The surface that this nanobody came to cover was a largely helical face, edged by loops, on a Nif11 domain-containing protein from Synechococcales.

The target sequence: MDNHSQGNEDNLLIDRIHALSMALRSSPNLASMVRSSTNPQQIVDIAQSLNIEISIQLLRKFSSQLSAPYWPWENQNSEMRRKFFED

The starting nanobody: QVQLQESGGGLVQAGGSLRLSCAASGRIFSNDVLGWFRQAPGTEREFVAAIIYRNGSTYYADSVKGRFTISIDKAKNTVYLQMNSLKPEDTAVYYCAALWFTPDGQEYDYWGQGTQVTVSS

A model of the two together, with the target as the first chain:
Amino acid sequence: MDNHSQGNEDNLLIDRIHALSMALRSSPNLASMVRSSTNPQQIVDIAQSLNIEISIQLLRKFSSQLSAPYWPWENQNSEMRRKFFED
Amino acid sequence: QVQLQESGGGLVQAGGSLRLSCAASGRIFSNDVLGWFRQAPGTEREFVAAIIYRNGSTYYADSVKGRFTISIDKAKNTVYLQMNSLKPEDTAVYYCAALWFTPDGQEYDYWGQGTQVTVSS
């Protein structure tokens, strides 16, 4: 099966999204930028400006767990979420 | 019933240093992101720094990178912000915060009352 580091990798990766979420909850400007994003690279770029390295794959993987109002897919609306990650 | 209490703010000359502390009560941190934020009059609250409780990884806003250091003392359930090379634009009320994520993607945050930092030129 998978090597035993897979669960540790997921924990480390989601921690980066959690750090971004903390910044978004305190900054209406950053939250508005994320909320108005039309593709996942825009969110990746915002995180990078805060020195938080995430990828589109990471963001997609955890997106169903991200229900706060500043995410573009609004409270886990699965149709909006799927469309956001499509080209 | 979680409470965060900041301390260590005050007046300091430009180029000086301050260390802020944030003590938590009512819950021992575990799977949290801890952070510092600041707000000057007439501006939006601004992210300053964050630390992942579980592994100690840190993140900084560009405006403070290299000058500020966030850290944690797990035994005291306390978060610190060491602020060096302070500038007048660092003048703000500084807030401590903790953010907890549930497996369902819910976010629960806890905020302190703030401590004033004033940097004179």

All structures were computed, and every change in binding reflects how a structure prediction model judged the interface, with nothing measured. Numbering runs sequentially along each chain. Mutations were always in the nanobody, and the residues they contacted were the target's. Each design was built on and compared with the template, the best design up to that point.

## Design 1: Y59L/D109Y

We begin with Y59L in CDR2 and D109Y in CDR3. The starting nanobody had no reliable placement on the target, so neither old residue had known partners. Predicted binding was reduced. The variant also failed to settle, leaving no contacts to explain why.

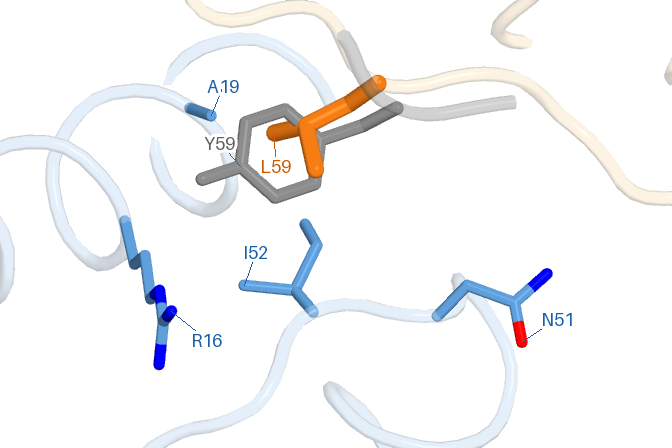
Y59L near target R16, A19, N51 and I52, with the old side chain gray, the new one orange and target residues blue. The close-ups each come from a single predicted structure, whose polar contacts are dashed; only those that persist from model to model count as bonds in the text.

## Design 2: D104S/Q106E

D104S/Q106E moved a negative charge two places along CDR3, again at positions without known partners. Predicted binding was essentially unchanged. The placement remained uncertain, and the starting sequence stayed the template.

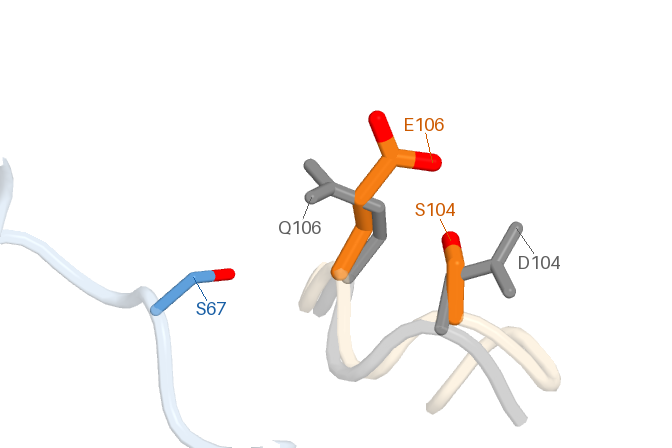
D104S/Q106E near target S67.

## Design 3: L34M/A97D

L34M changed CDR1, and A97D put an acid at the base of CDR3, both still without assignable contacts. The modelled interaction got much stronger, and this became the template.

The nanobody now had a defined position, with D97 against M22 and M34 just grazing it. Aspartate is an odd partner for methionine, so the pair may have helped by shaping the loops. Neither mutation could be credited alone.

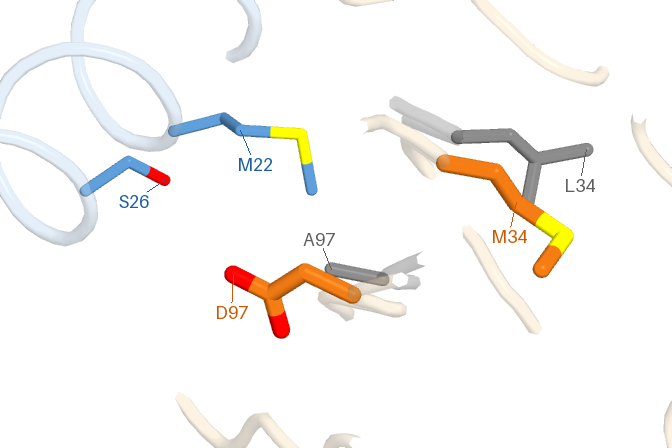
L34M/A97D near target M22 and S26.

## Design 4: F101V/D109Y

In CDR3, F101V shrank a residue lying against H18 and S21, while D109Y removed a salt bridge to R25. Predicted affinity increased, and both mutations were carried forward.

V101 kept the H18 contact and Y109 rested on R25, although a few contacts elsewhere disappeared. An aromatic ring can lie along an arginine, which may have made up for the lost charge pair.

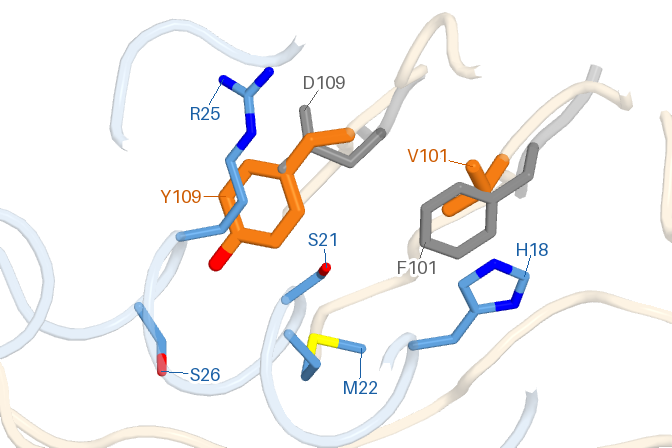
F101V/D109Y near target H18, S21, M22 and R25.

## Design 5: L99W/Y109D

L99W enlarged a CDR3 leucine that sat on S21 and M22, and Y109D put aspartate back in place of the tyrosine on R25. The design came out far behind in the prediction, with no dependable placement. Crowding at 99, loss of the ring at 109, or both could have been responsible.

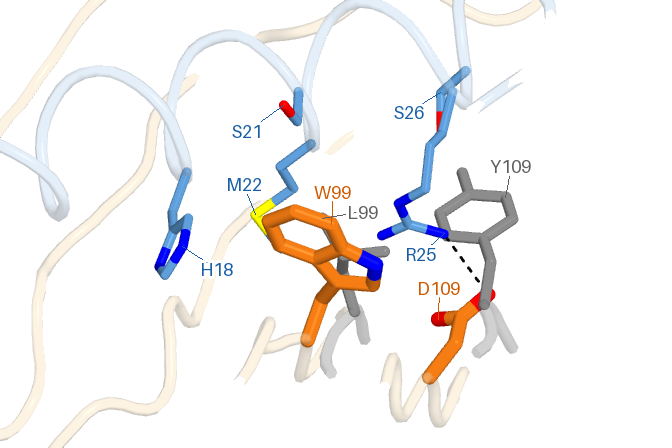
L99W/Y109D near target H18, S21, M22 and R25.

## Design 6: R54N/Y109W

R54 in CDR2 formed a salt bridge with D15, touched N11 and hydrogen-bonded to its backbone. R54N was paired with Y109W, at the R25 contact. Predicted binding stayed about the same, and the template was kept.

N54 had no lasting partner, but W109 covered R25 and S26, and framework R45 and F47 also reached S26. Gains may have offset losses, or R54 mattered less than its contacts suggested.

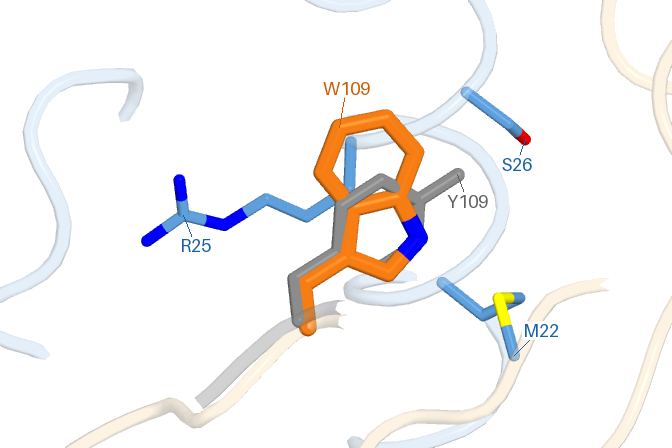
Y109W near target M22, R25 and S26.

## Design 7: A50L/R54F

A50L enlarged a CDR2 alanine that only brushed M22, while R54F removed the arginine holding N11 and D15. Predicted affinity decreased sharply.

F54 found no stable partner, L50 pressed on A19 and M22, and the nanobody's F47 lost A23. Since design 6 had tolerated losing R54, extra bulk at 50 was a plausible culprit.

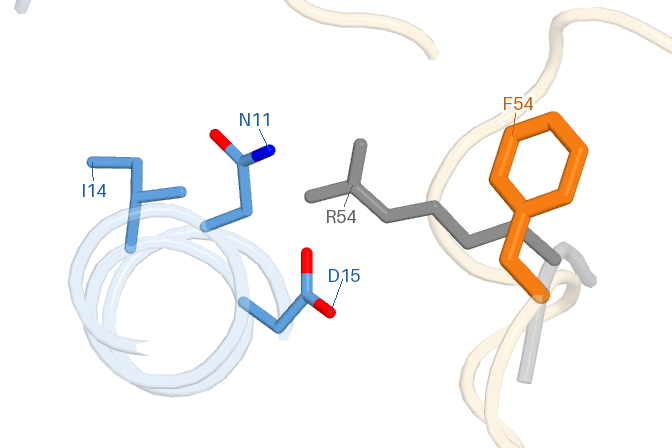
R54F near target N11, I14 and D15.

## Design 8: L99F/Y109D

L99F put a ring at the S21 and M22 contact, and Y109D took away the one on R25. The modelled interaction got much weaker.

Yet F99 reached H18, S21, M22 and R25, and D109 regained its salt bridge. The added contacts did not explain the drop, though designs 4 and 5 were also consistent with a preference for tyrosine over aspartate at 109.

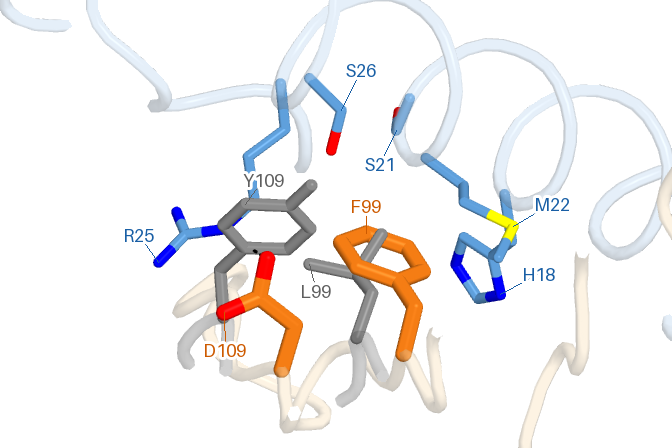
L99F/Y109D near target H18, S21, M22 and R25.

## Design 9: V33Q/A50Y

V33 in CDR1 rested on H18 and M22, and A50 skimmed M22. V33Q/A50Y made both larger. Predicted binding was greatly reduced, and the model could no longer place the nanobody with confidence. There may have been too little room over this helix.

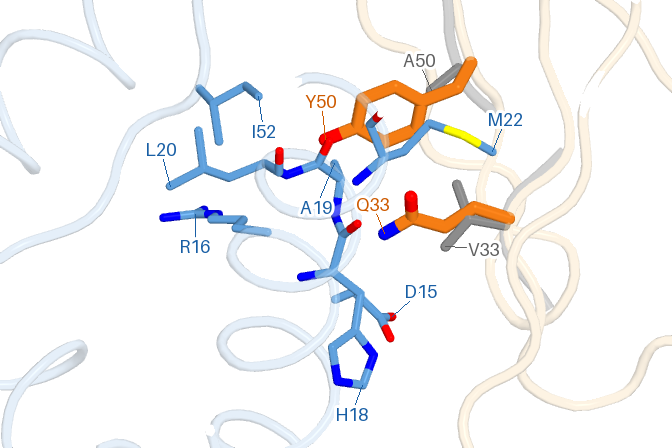
V33Q/A50Y laid onto the earlier design's pose, near target H18, A19 and M22.

## Design 10: G105H/Y108R

Both mutations in G105H/Y108R lay in CDR3, where G105 made a backbone hydrogen bond to S67 and Y108 had no consistent partner. This design came out ahead in the prediction and became the template.

H105 lay against Q65, and the nanobody's E107 gained packing on R25. R108 had no steady partner either. Histidine probably extended the interface, although an indirect effect of R108 remained possible.

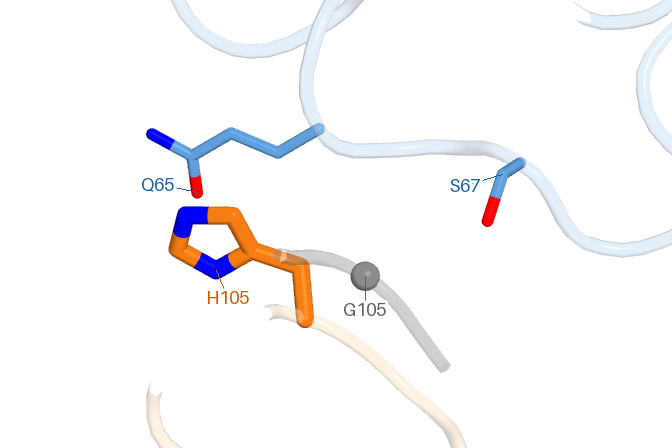
G105H near target Q65 and S67.

## Design 11: A50T/H105F

A50T modestly enlarged the alanine beside M22, and H105F replaced the histidine on Q65. Predicted affinity decreased.

F105 still touched Q65 and T50 grazed A19 and M22, but the nanobody's N55 lost its hydrogen bond to D15. Threonine may have nudged CDR2, or a nonpolar ring may have suited glutamine less well.

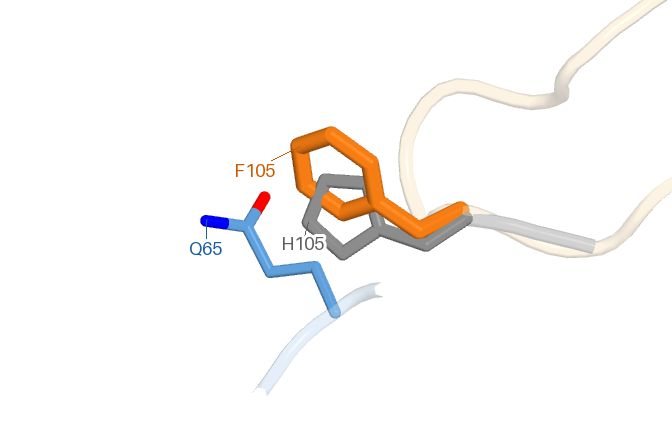
H105F near target Q65.

## Design 12: L99W/H105G

L99W again replaced the leucine on S21 and M22, now with H105G removing the side chain on Q65. The modelled interaction got weaker.

W99 added H18, but the nanobody's V101 lost it, and G105 held no contact. Tryptophan may simply have displaced its neighbour. With Y109 retained, the loss was smaller than in design 5, though the templates differed.

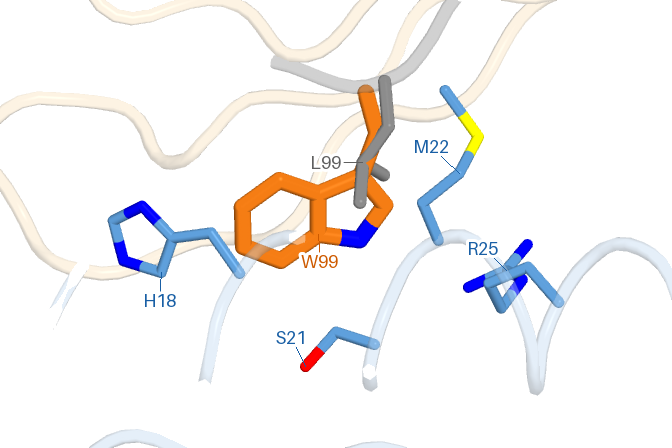
L99W near target H18, S21, M22 and R25.

## Design 13: V33L/Y59M

V33L lengthened the valine on H18 and M22, and Y59M replaced a tyrosine lying on A19 and the target's I52. Predicted binding was heavily reduced.

Both new residues kept those partners, and L33 added A19. However, N55 lost target D15 and D97 lost target M22, suggesting that the altered shapes disturbed the surrounding fit.

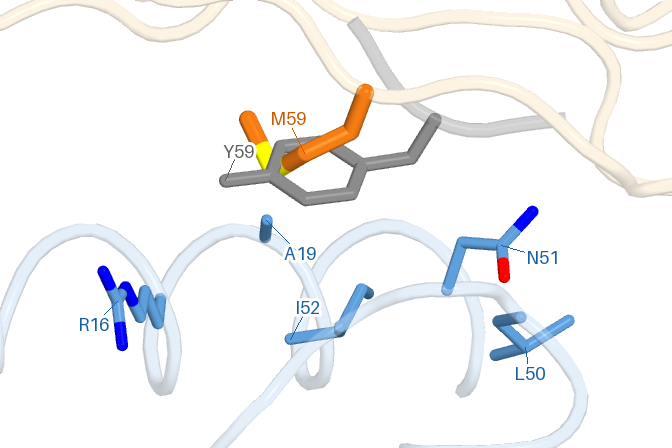
Y59M near target A19, L50, N51 and I52.

## Design 14: Y59R/A98I

Y59R put a charge at the contact with A19 and target I52, while A98I enlarged a CDR3 alanine that grazed M22. Predicted affinity fell steeply, and no reliable placement remained. Arginine may have suited that nonpolar patch poorly, or isoleucine may have crowded the loop base.

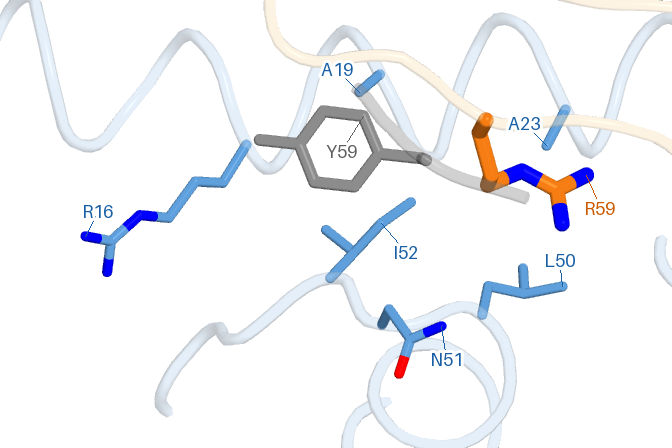
Y59R near target R16, A19, A23 and I52.

## Design 15: D97S/Y109W

D97S removed the acid against M22, and Y109W enlarged the ring on R25. The modelled interaction got far weaker, leaving the placement uncertain. Because W109 had been tolerated in design 6, suspicion fell mainly on the loss of D97.

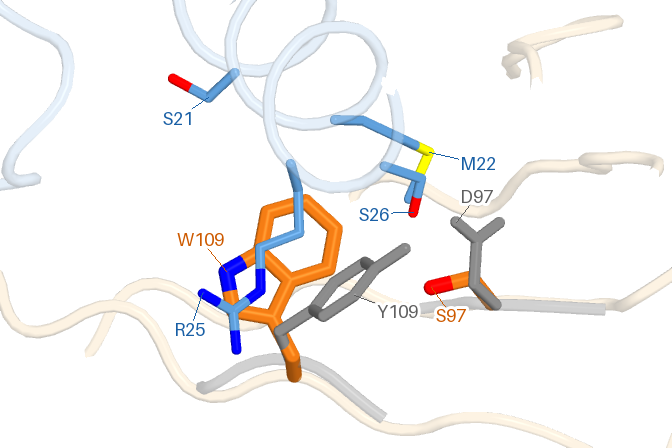
D97S/Y109W near target M22, R25 and S26.

## Design 16: D97L/E107Y

D97L placed a hydrophobic residue at the M22 contact. E107Y replaced a CDR3 glutamate that lay against R25, formed a salt bridge with it and hydrogen-bonded to Y70. The design finished far behind in the prediction.

L97 kept M22, but Y107 turned to H18, S21 and L66, and the nanobody's L99 left S21 and M22. Losing the link to R25 may have let CDR3 shift.

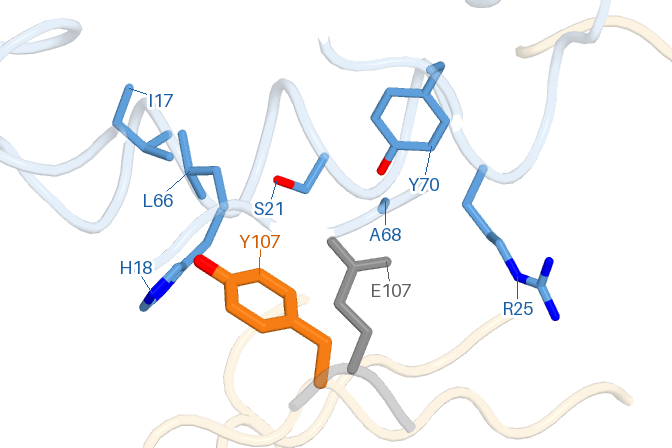
E107Y near target H18, S21, R25, L66 and Y70.

## Design 17: D97N/A98G

D97N neutralised the aspartate on M22, and A98G trimmed its neighbour, which only brushed that residue. Predicted affinity decreased greatly.

Both local contacts survived, but the nanobody's R45 lost R25 and P28, and E107 lost its packing on R25. The missing charge or the more flexible glycine may have loosened the loop base.

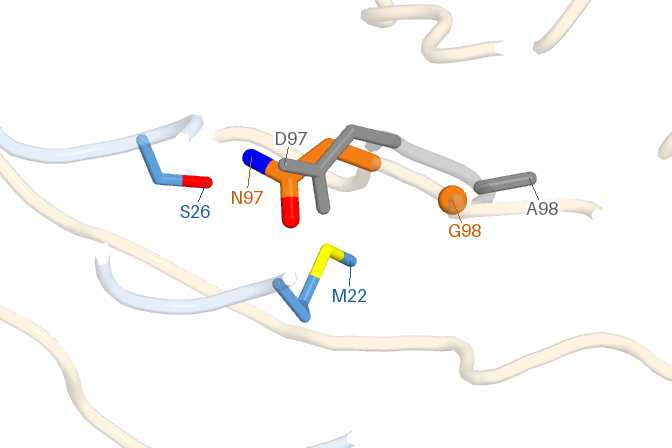
D97N/A98G near target M22 and S26.

## Design 18: Y59F/E107Y

Y59F removed the hydroxyl from the ring on A19 and target I52, and E107Y replaced the acid holding R25 and Y70. Predicted binding was strongly reduced.

F59 kept its partners, whereas Y107 moved to H18 and S21, and R45 lost target R25 and P28. As in design 16, tyrosine seemed a poor substitute for the charge pair.

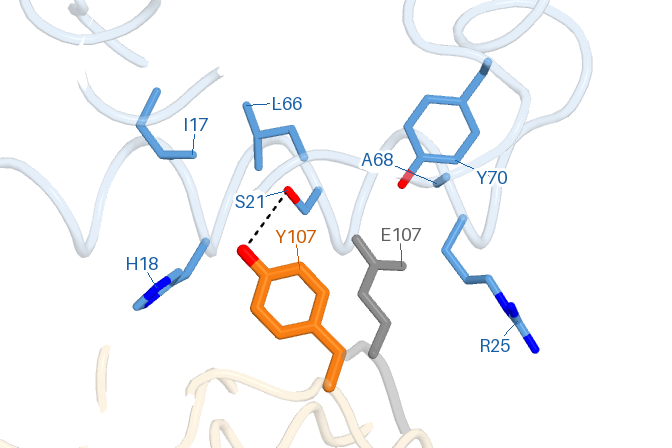
E107Y near target H18, S21, R25 and Y70.

## Design 19: Y59F/D97Q

Y59F, at the contact with A19 and target I52, was now combined with D97Q, at the contact with M22. The modelled interaction again got much weaker.

F59 added R16 and Q97 hydrogen-bonded to S26, but R45 and E107 lost the same contacts as in design 17. That repetition hinted that D97 supported the arrangement around R25.

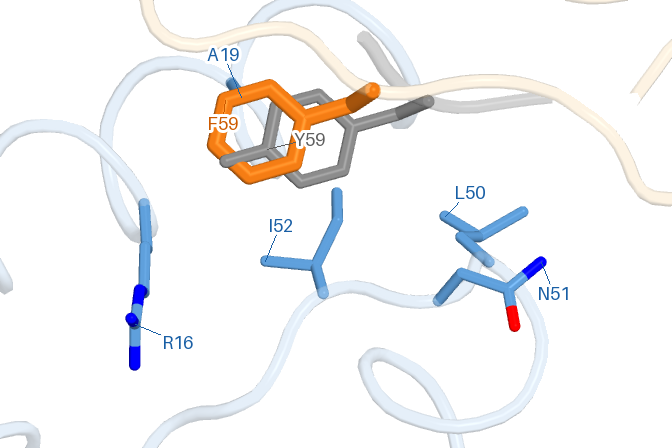
Y59F near target R16, A19 and I52.

## What the target wants

The best design overall was design 10, carrying L34M/A97D/F101V/G105H/Y108R/D109Y. It had a confidently modelled interface and was expected to have much higher affinity than the start.

Its sequence: QVQLQESGGGLVQAGGSLRLSCAASGRIFSNDVMGWFRQAPGTEREFVAAIIYRNGSTYYADSVKGRFTISIDKAKNTVYLQMNSLKPEDTAVYYCDALWVTPDHQERYYWGQGTQVTVSS

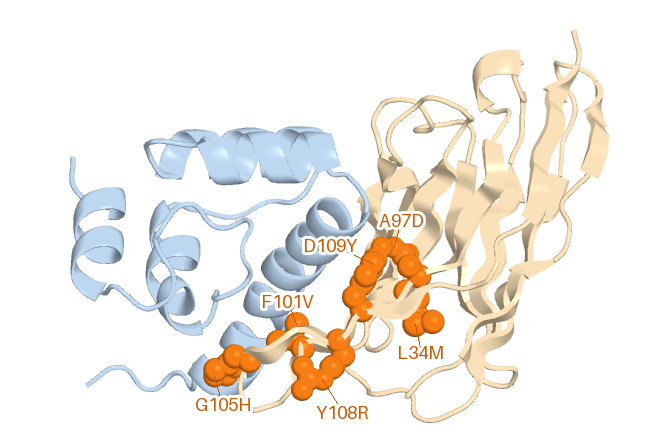
The final complex, with the target pale blue, the nanobody pale orange and side chains changed from the start as orange spheres.

The predictions favored compact nonpolar residues over target H18 to M22: V33, L99 and V101, with small A50 and A98 alongside. They favored D97 at the base of CDR3, an acid at 107 and an aromatic ring at 109 against R25, and tyrosine at 59 over A19 and target I52. At the edges, H105 met Q65, R54 and N55 met D15, and framework F37, E44, R45 and F47 covered the stretch from A23 to P28.

Mutations always came in pairs, so these preferences remain inferences. On that evidence, the predictions argued against adding bulk over the central helix, replacing D97 or Y59, or giving up the acid at 107, even when the substitute made new contacts.